# Substitutions in a minibinder against a putative bacterial acetyltransferase

The target was a putative acetyltransferase from bacteria.

Target sequence: MPAPDDARTSASTGASPDMPGRPVTDIAPTVPSPAAPDATALPDPSPTITVDGLTLRPLAARDEAQARAAVAELSQDGFAFLMGYEEEGDFTAVREAFARDARGDTDPRWVRSSMLAAEDAEGALVGRVSVRWELNEGLRHVNGHVGYAVRPGFRRRGHARRMLRGALALLHAEGVETALVTCDESNAGSVAVVTACGGVLRDRVHTRLDGTPKQDPTVRFDVPTAPLP

Starting binder sequence: SRLKELFQMKDEMDELFEKNKSKLSPKEIKYFENQIDYFVSMLQPFMYSDDEEKEYLFEKMKEFYDKFNKELLEAAQ

The predicted pose of the binder on its target:
Amino acid sequence: MPAPDDARTSASTGASPDMPGRPVTDIAPTVPSPAAPDATALPDPSPTITVDGLTLRPLAARDEAQARAAVAELSQDGFAFLMGYEEEGDFTAVREAFARDARGDTDPRWVRSSMLAAEDAEGALVGRVSVRWELNEGLRHVNGHVGYAVRPGFRRRGHARRMLRGALALLHAEGVETALVTCDESNAGSVAVVTACGGVLRDRVHTRLDGTPKQDPTVRFDVPTAPLP
Amino acid sequence: SRLKELFQMKDEMDELFEKNKSKLSPKEIKYFENQIDYFVSMLQPFMYSDDEEKEYLFEKMKEFYDKFNKELLEAAQ
Repeated sequence: MPAPDDARTSASTGASPDMPGRPVTDIAPTVPSPAAPDATALPDPSPTITVDGLTLRPLAARDEAQARAAVAELSQDGFAFLMGYEEEGDFTAVREAFARDARGDTDPRWVRSSMLAAEDAEGALVGRVSVRWELNEGLRHVNGHVGYAVRPGFRRRGHARRMLRGALALLHAEGVETALVTCDESNAGSVAVVTACGGVLRDRVHTRLDGTPKQDPTVRFDVPTAPLP
Repeated sequence: SRLKELFQMKDEMDELFEKNKSKLSPKEIKYFENQIDYFVSMLQPFMYSDDEEKEYLFEKMKEFYDKFNKELLEAAQ
């Protein structure tokens, strides 16, 4: 069913060690896309990048209708487009939750992460990208630095590759020289996308985060973040 | 939502631990701190998992939460 530029870099779970609180970073985010004014919305400092007409940027108030459509579309495939906030009716609260994650205003054990809407040149929300700026033990085990989703109606157009390349460029600017990108072994579309972006297979993980066996192993790729020569 | 329930469990674990901390040995304090840290470390992987894995993880995290509460109250007797 999924094409090579399919929606998901699927992930599983693992145990996490004690971690220091998130690093204070001097890396200035790019200017976020303008969003509708909202007195309760706190700034999302996530960076912005455009790759072949596809813009990765913080989730904005104007995205609500298309994000809700994406939730409905992807739930049919068992994919959580808003990463657990699908049932939250207050979209400002959803955006603030992701903004807190991007600022590092979360539990000390959480790593800083960014939720980036993927918008094409016509203003369509084609998907989203989750970027995790550091790795804790669970992220090293099964999730990695990047997860992405492409809405069904926008698949097979190269968007997954653009999303991953954009995320890699942002990670490069942050000082991450090699990204960890993972997917289920059976997800041929994501395997193809990661490989096309220069991913080299590191290994396969046959366990869930709790150590129990996983039938569809997680394949882990090392992906250079620097532009290819 | 499942994510909201997990955040509530984390808050309850923190509250129960702080409430009973003075009744625990230093070794027990370290143990329960590590247990809370482990629970918290599972939240981001939960967020990034598909629906099937989310359901599996929720059940395991719920079991962990129930065990944590039971062990903590027993230690604090």

All structures and all changes in binding described here were predicted by computation, and none was confirmed by experiment.

## Step 1: K60L

The binder with K60L was predicted to be a stronger hit than the starting design. Lys60, in the binder's third helix, had only grazed target Asp210, whereas leucine packed against it. Although lysine and aspartate carry opposite charges, they had formed no salt bridge, so a compact side chain that settled onto the target loop probably offered more than a poorly engaged charge. This design became the baseline.

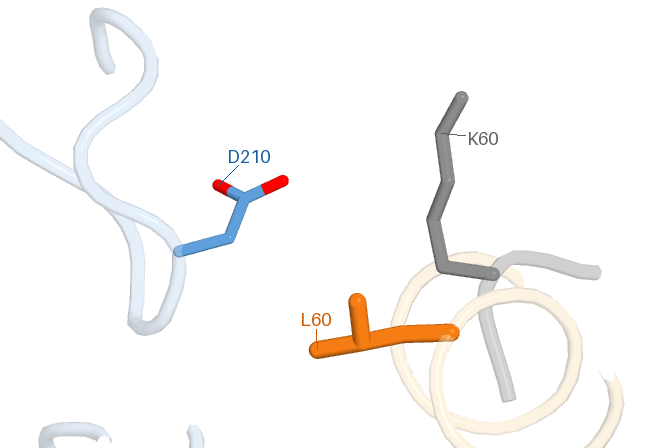
The K60L site beside target Asp210, with the old side chain in gray, the new one in orange and the target in blue. In every panel, a dashed line is a polar contact in that particular model; the text goes by what most predictions agree on, which may be fewer bonds.

## Step 2: Y48R+E53K

With Y48R+E53K, the binder's modelled hold on the target became far looser. Tyr48, at the end of the binder's second helix, had rested against target Met83, Arg132, Leu139 and Asn143 and formed a hydrogen bond with Ser113. Binder Glu53, in the third helix, had made a salt bridge with target Arg208.

The variant could not be placed reliably on the target. Each substitution brought a positive charge toward a target arginine, which suggested repulsion, but their effects could not be separated.

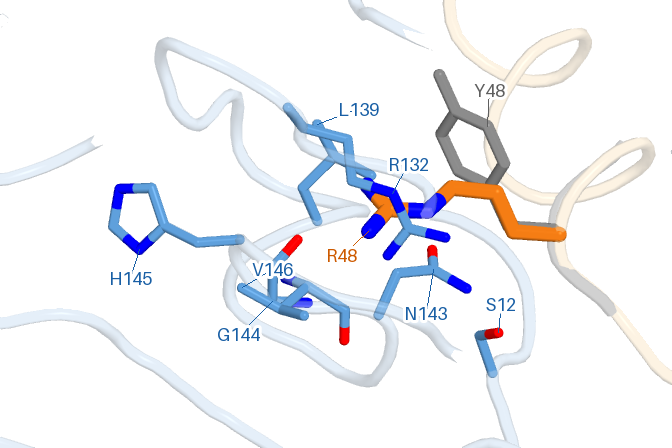
Y48R laid onto the earlier design's pose, near target Ser12, Arg132, Leu139 and Asn143.

## Step 3: F7V

F7V was expected to weaken binding. Phe7, in the binder's first helix, had lain against target Thr106 and Trp110, and with valine the binding arrangement became uncertain. The short, branched side chain may have lacked the reach to keep these contacts or to find others in their place.

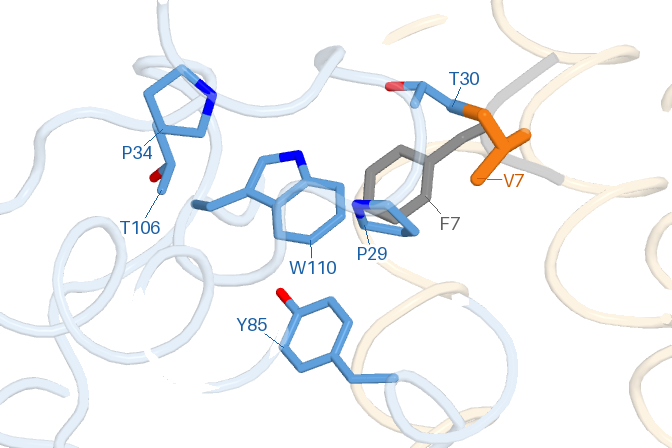
The F7V site, with target residues including Tyr85, Thr106 and Trp110.

## Step 4: Y48G

Y48G appeared highly detrimental to predicted binding. Glycine removed both the ring that had fitted among target Met83, Arg132, Leu139 and Asn143 and the hydrogen bond to target Ser113, and no dependable model of the complex emerged. Because this substitution came alone and added no charge, it pointed to the value of the tyrosine itself, although glycine may also have loosened the end of the helix.

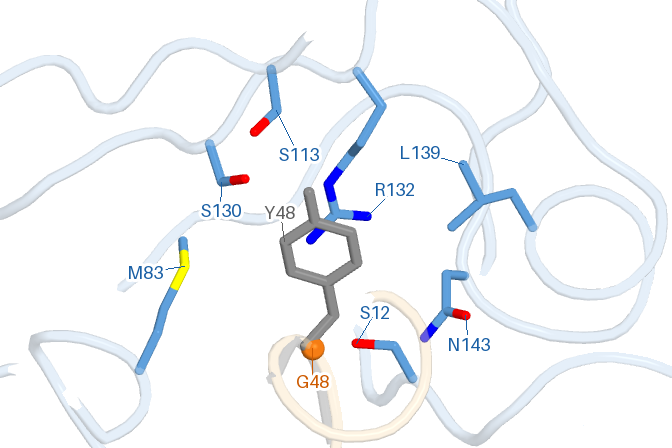
Y48G laid onto the earlier design's pose, among target Met83, Ser113, Arg132, Leu139 and Asn143.

## Step 5: D51N

Computed binding to the target improved under D51N. At the start of the binder's third helix, aspartate and asparagine alike touched target Gly78 and shared a backbone-to-backbone hydrogen bond with it. The binder shifted, however, and its Lys54 came to rest on target Ala80.

The unchanged contacts at position 51 did not explain the gain. Removing a negative charge while keeping nearly the same shape may have let the binder sit more comfortably against this loop. D51N joined K60L in the baseline.

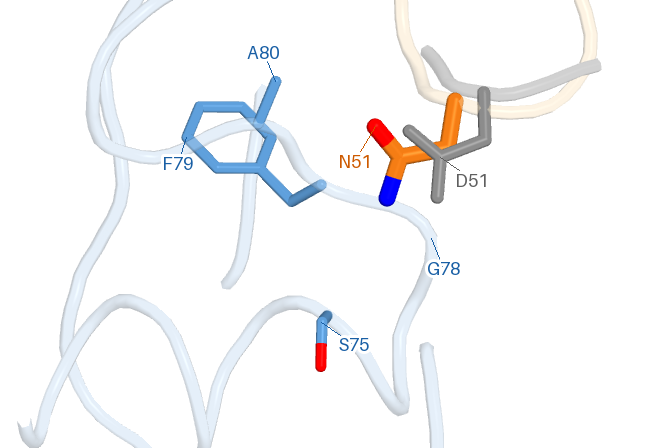
The D51N site beside target Ser75, Gly78, Phe79 and Ala80.

## Step 6: L3R

The substitution L3R was made, and the predicted outcome for binding was a decline. Leu3, near the start of the binder's first helix, had packed against target Gly84 and Tyr85. Arginine kept those contacts and added a hydrogen bond to the Gly84 backbone, while the pose shifted. The new bond perhaps failed to repay the cost of accommodating a long, charged side chain where leucine had fitted.

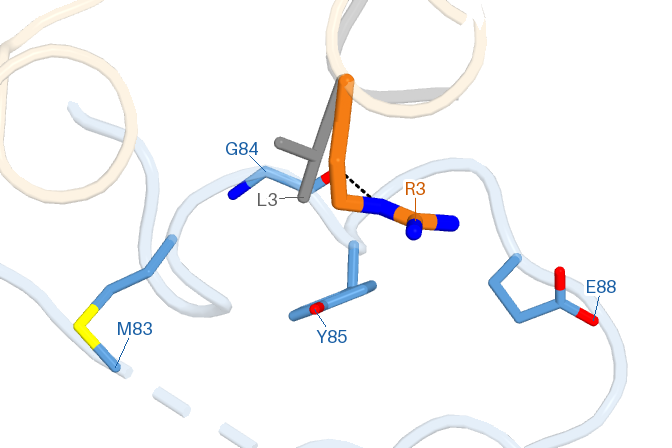
The L3R site beside target Met83, Gly84, Tyr85 and Glu88.

## Step 7: M47E

The binder with M47E was modelled as a far weaker hit than the baseline. Met47, in the binder's second helix, had nestled against target Met83 and Trp110, and the glutamate variant found no well-defined position on the target. A carboxylate is costly to withdraw from water, and these largely nonpolar neighbors probably offered little in return.

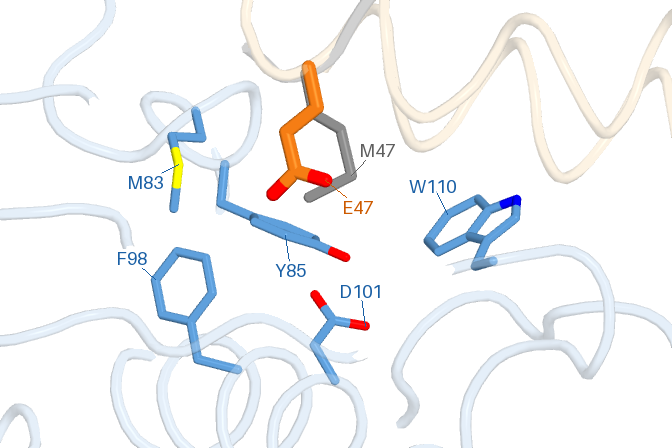
M47E laid onto the earlier design's pose, near target Met83, Tyr85, Phe98, Asp101 and Trp110.

## Step 8: L3F

The change L3F left the binder's predicted hold much looser. Phenylalanine retained leucine's contacts with target Gly84 and Tyr85 and also reached Trp110. The binder moved, though, and its Val40 lost a backbone hydrogen bond with that same tryptophan. Taken with L3R, this suggested that larger side chains at position 3 gained local contact at the expense of the overall fit.

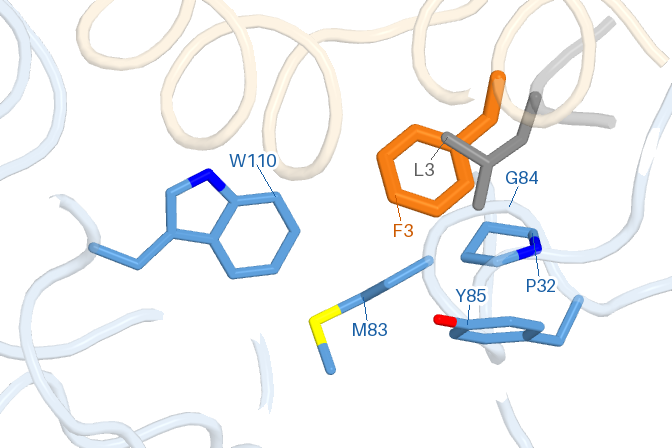
The L3F site, with target residues including Gly84, Tyr85 and Trp110.

## Step 9: F7K+P45V

F7K+P45V was expected to improve binding greatly. Binder Phe7 had leaned on target Trp110, whereas Lys7 formed a hydrogen bond with target Tyr85. In the binder's second helix, Pro45 had touched only target Leu209, while Val45 also reached Gly138 and Val142.

As the pose adjusted, binder Ser41 gained a hydrogen bond to the backbone of target Gly138, and binder Met42 and Gln44 packed against target Leu209 and Val111, respectively. The salt bridge from binder Asp37 to target Arg109 was lost, as was the backbone hydrogen bond between binder Val40 and target Trp110.

Valine plausibly filled the nonpolar patch better while restoring the helical backbone NH that proline lacks. Lysine, unlike the valine tried earlier at position 7, may have been long enough to find a new partner. Neither substitution was tried alone, so the credit belonged to the pair, and both entered the baseline.

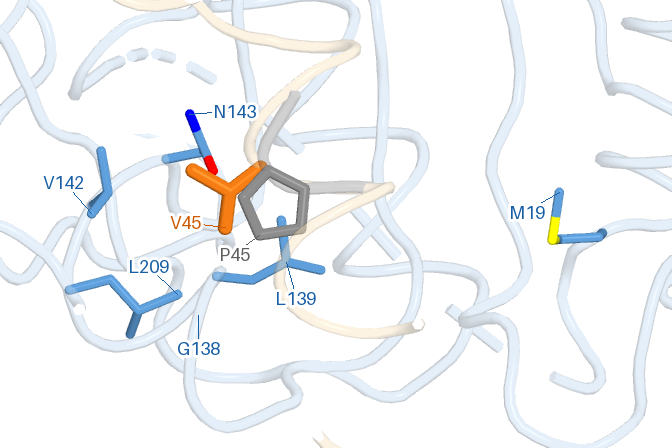
The P45V site, with target residues including Gly138, Val142 and Leu209.

## Step 10: Y48L

In the predictions, Y48L appeared detrimental to binding. Leucine still met target Arg132 and Asn143, but gave up tyrosine's packing with Met83 and Leu139, its hydrogen bond to Ser113 and its backbone pairing with Ser12. In the shifted pose, binder Ser41 gained contact with target Asn136, while binder Leu3, Lys7 and Met42 lost their links to target Gly84, Tyr85 and Leu209, respectively. Hydrophobic character alone seemed insufficient at a site that used tyrosine's length, flat ring and hydroxyl group.

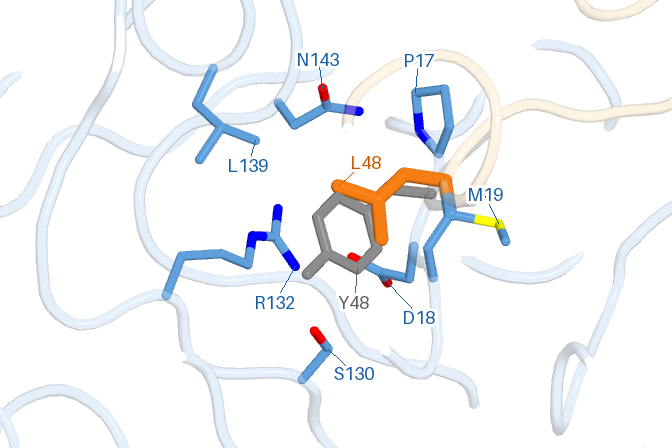
The Y48L site, with target residues including Ser130, Arg132, Leu139 and Asn143.

## Step 11: D37S

Modelled binding was essentially preserved under D37S. Asp37, in the binder's second helix, had lain against target Arg109, which serine scarcely reached, and binder Asp50 also lost contact with target Phe79. The salt bridge from position 37 had already disappeared in step 9, so the aspartate probably had little left to contribute. The baseline kept Asp37.

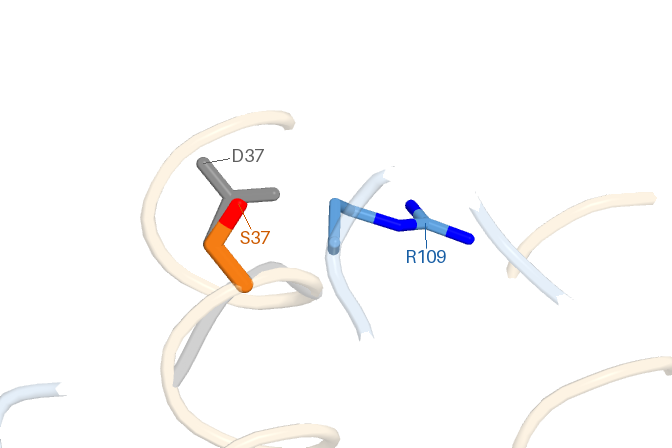
The D37S site beside target Arg109.

## Step 12: Q44L+E53H

The binder next received Q44L+E53H, and the computed outcome was a steep decline in binding. Binder Gln44 had packed against target Trp110 and Val111 and hydrogen-bonded to the Val111 backbone, whereas leucine made no lasting contact. Binder His53 lost glutamate's salt bridge to target Arg208 and merely brushed target Val31 in what was now a different pose. The lost polar interactions may both have helped to orient the binder, but their shares in the decline remained unknown.

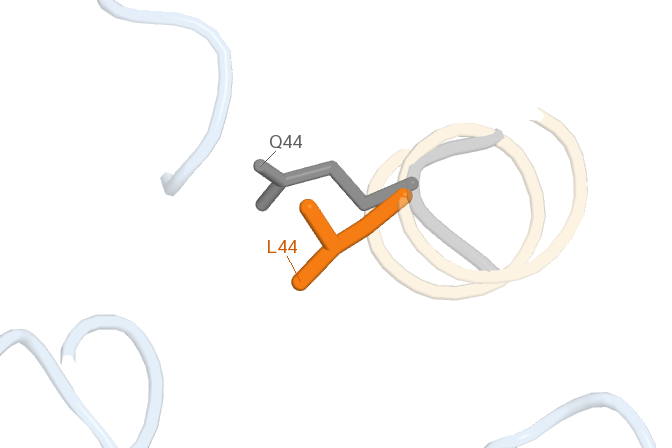
Q44L with the old binder laid onto the new pose, where no target residue was near enough to be drawn.

## Step 13: Y38L

The binder with Y38L was predicted to be a much weaker hit than the baseline. Tyr38, in its second helix, had rested on target Glu137 and made a hydrogen bond to the backbone of target Leu209. Leucine, shorter and without a hydroxyl group, found no consistent partner.

The pose also shifted, separating binder Leu3 from target Gly84 and Tyr85 and breaking the hydrogen bond from binder Lys7 to that tyrosine. These losses in another helix suggested that Tyr38 helped to seat the whole binder.

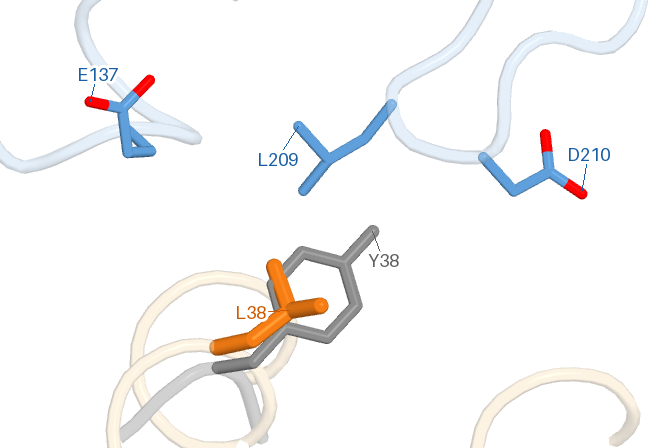
The Y38L site beside target Glu137, Leu209 and Asp210.

## Step 14: Y56E

The effect of Y56E was a looser computed hold on the target. Tyr56, in the binder's third helix, had packed against target Arg208 and Asp210 and formed hydrogen bonds with Asp210 and Thr212. Glutamate maintained none of this, and the salt bridge from binder Glu53 to target Arg208 vanished too. Although glutamate could in principle pair with that arginine, it lacked the ring's broad surface and may have been repelled by target Asp210.

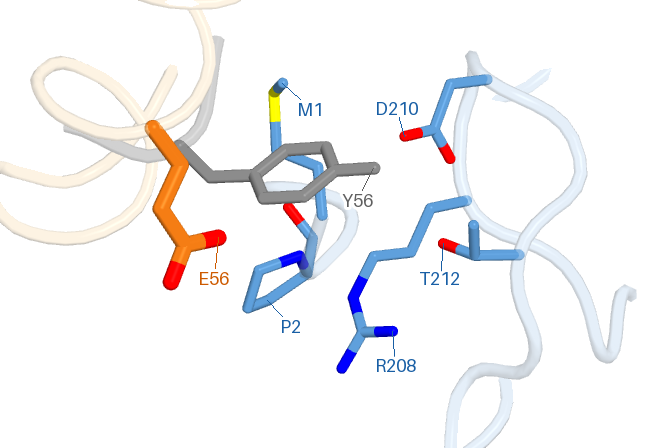
The Y56E site, with target residues including Arg208, Asp210 and Thr212.

## Step 15: N51T

N51T was expected to weaken binding. Threonine kept asparagine's packing and backbone pairing with target Gly78 and added a further hydrogen bond to that residue's backbone. Binder Ser1 and Met47 gained contacts with target Glu87 and Tyr85, respectively, while binder Asp50 parted from target Phe79. These contacts did not readily account for the decline, though threonine's branching close to the backbone may have suited this junction of loop and helix less well.

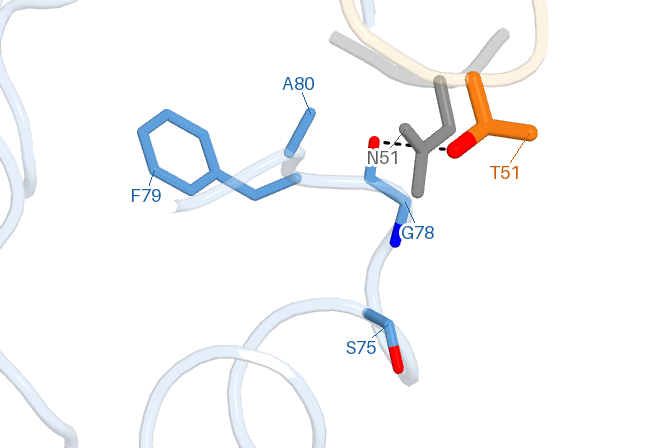
The N51T site beside target Ser75, Gly78, Phe79 and Ala80.

## Step 16: K4Q+Q44R

K4Q+Q44R appeared severely detrimental to modelled binding. Lys4, in the binder's first helix, had formed a salt bridge with target Glu88, and binder Gln44 had fitted against target Trp110 and Val111, bonding to the latter's backbone. The variant yielded no trustworthy pose. Glutamine could not supply the charge at position 4, and arginine may have been too long for position 44. Both replacements of Gln44 thus accompanied large predicted losses, although neither was examined alone.

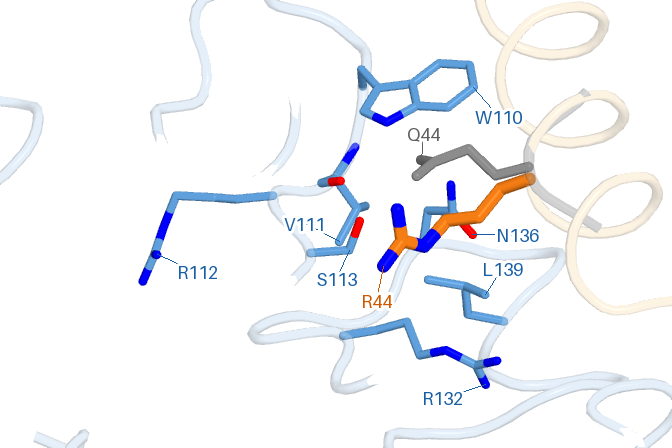
Q44R laid onto the earlier design's pose, near target Trp110, Val111, Arg112 and Arg132.

## The final design: F7K+P45V+D51N+K60L

The best design was the baseline established in step 9, which carried F7K, P45V, D51N and K60L. It was predicted to bind far better than the starting design, and its interface was modelled with confidence.

Final binder sequence: SRLKELKQMKDEMDELFEKNKSKLSPKEIKYFENQIDYFVSMLQVFMYSDNEEKEYLFELMKEFYDKFNKELLEAAQ

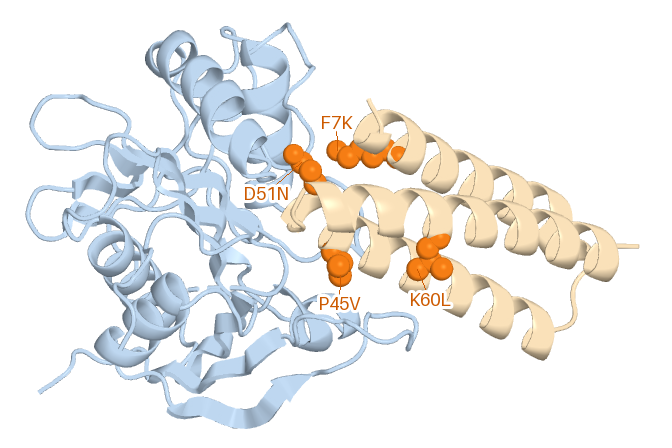
The whole final complex, with the target in pale blue, the binder in pale orange and the side chains that differ from the start as orange spheres.

## What the target wanted from a binder

The predictions favored an interface centered on the binder's second helix. Tyrosine was preferred at position 48, where it combined packing around target Arg132 and Leu139 with a hydrogen bond to Ser113, and at position 38, where it spanned target Glu137 and Leu209. Nonpolar methionine suited position 47, beside target Trp110. On the evidence of paired substitutions, glutamine suited position 44, bonding to the backbone of target Val111, and valine suited position 45, against target Gly138, Val142 and Leu209. Position 37 tolerated serine.

In the third helix, the models favored neutral asparagine at position 51 beside target Gly78, with tyrosine at 56 and leucine at 60 against target Asp210. In the first, they favored leucine at position 3 and, together with Val45, lysine at 7. The salt bridges from binder Lys4 to target Glu88 and from binder Glu53 to target Arg208 seemed worth keeping, though neither residue was changed alone.

The predictions argued against trading the interface tyrosines for smaller or charged residues, placing an acid at position 47, enlarging position 3, shortening position 7 to valine or putting threonine at 51. An added local contact was no guarantee of better predicted binding, particularly when it disturbed the way the rest of the binder sat on the target.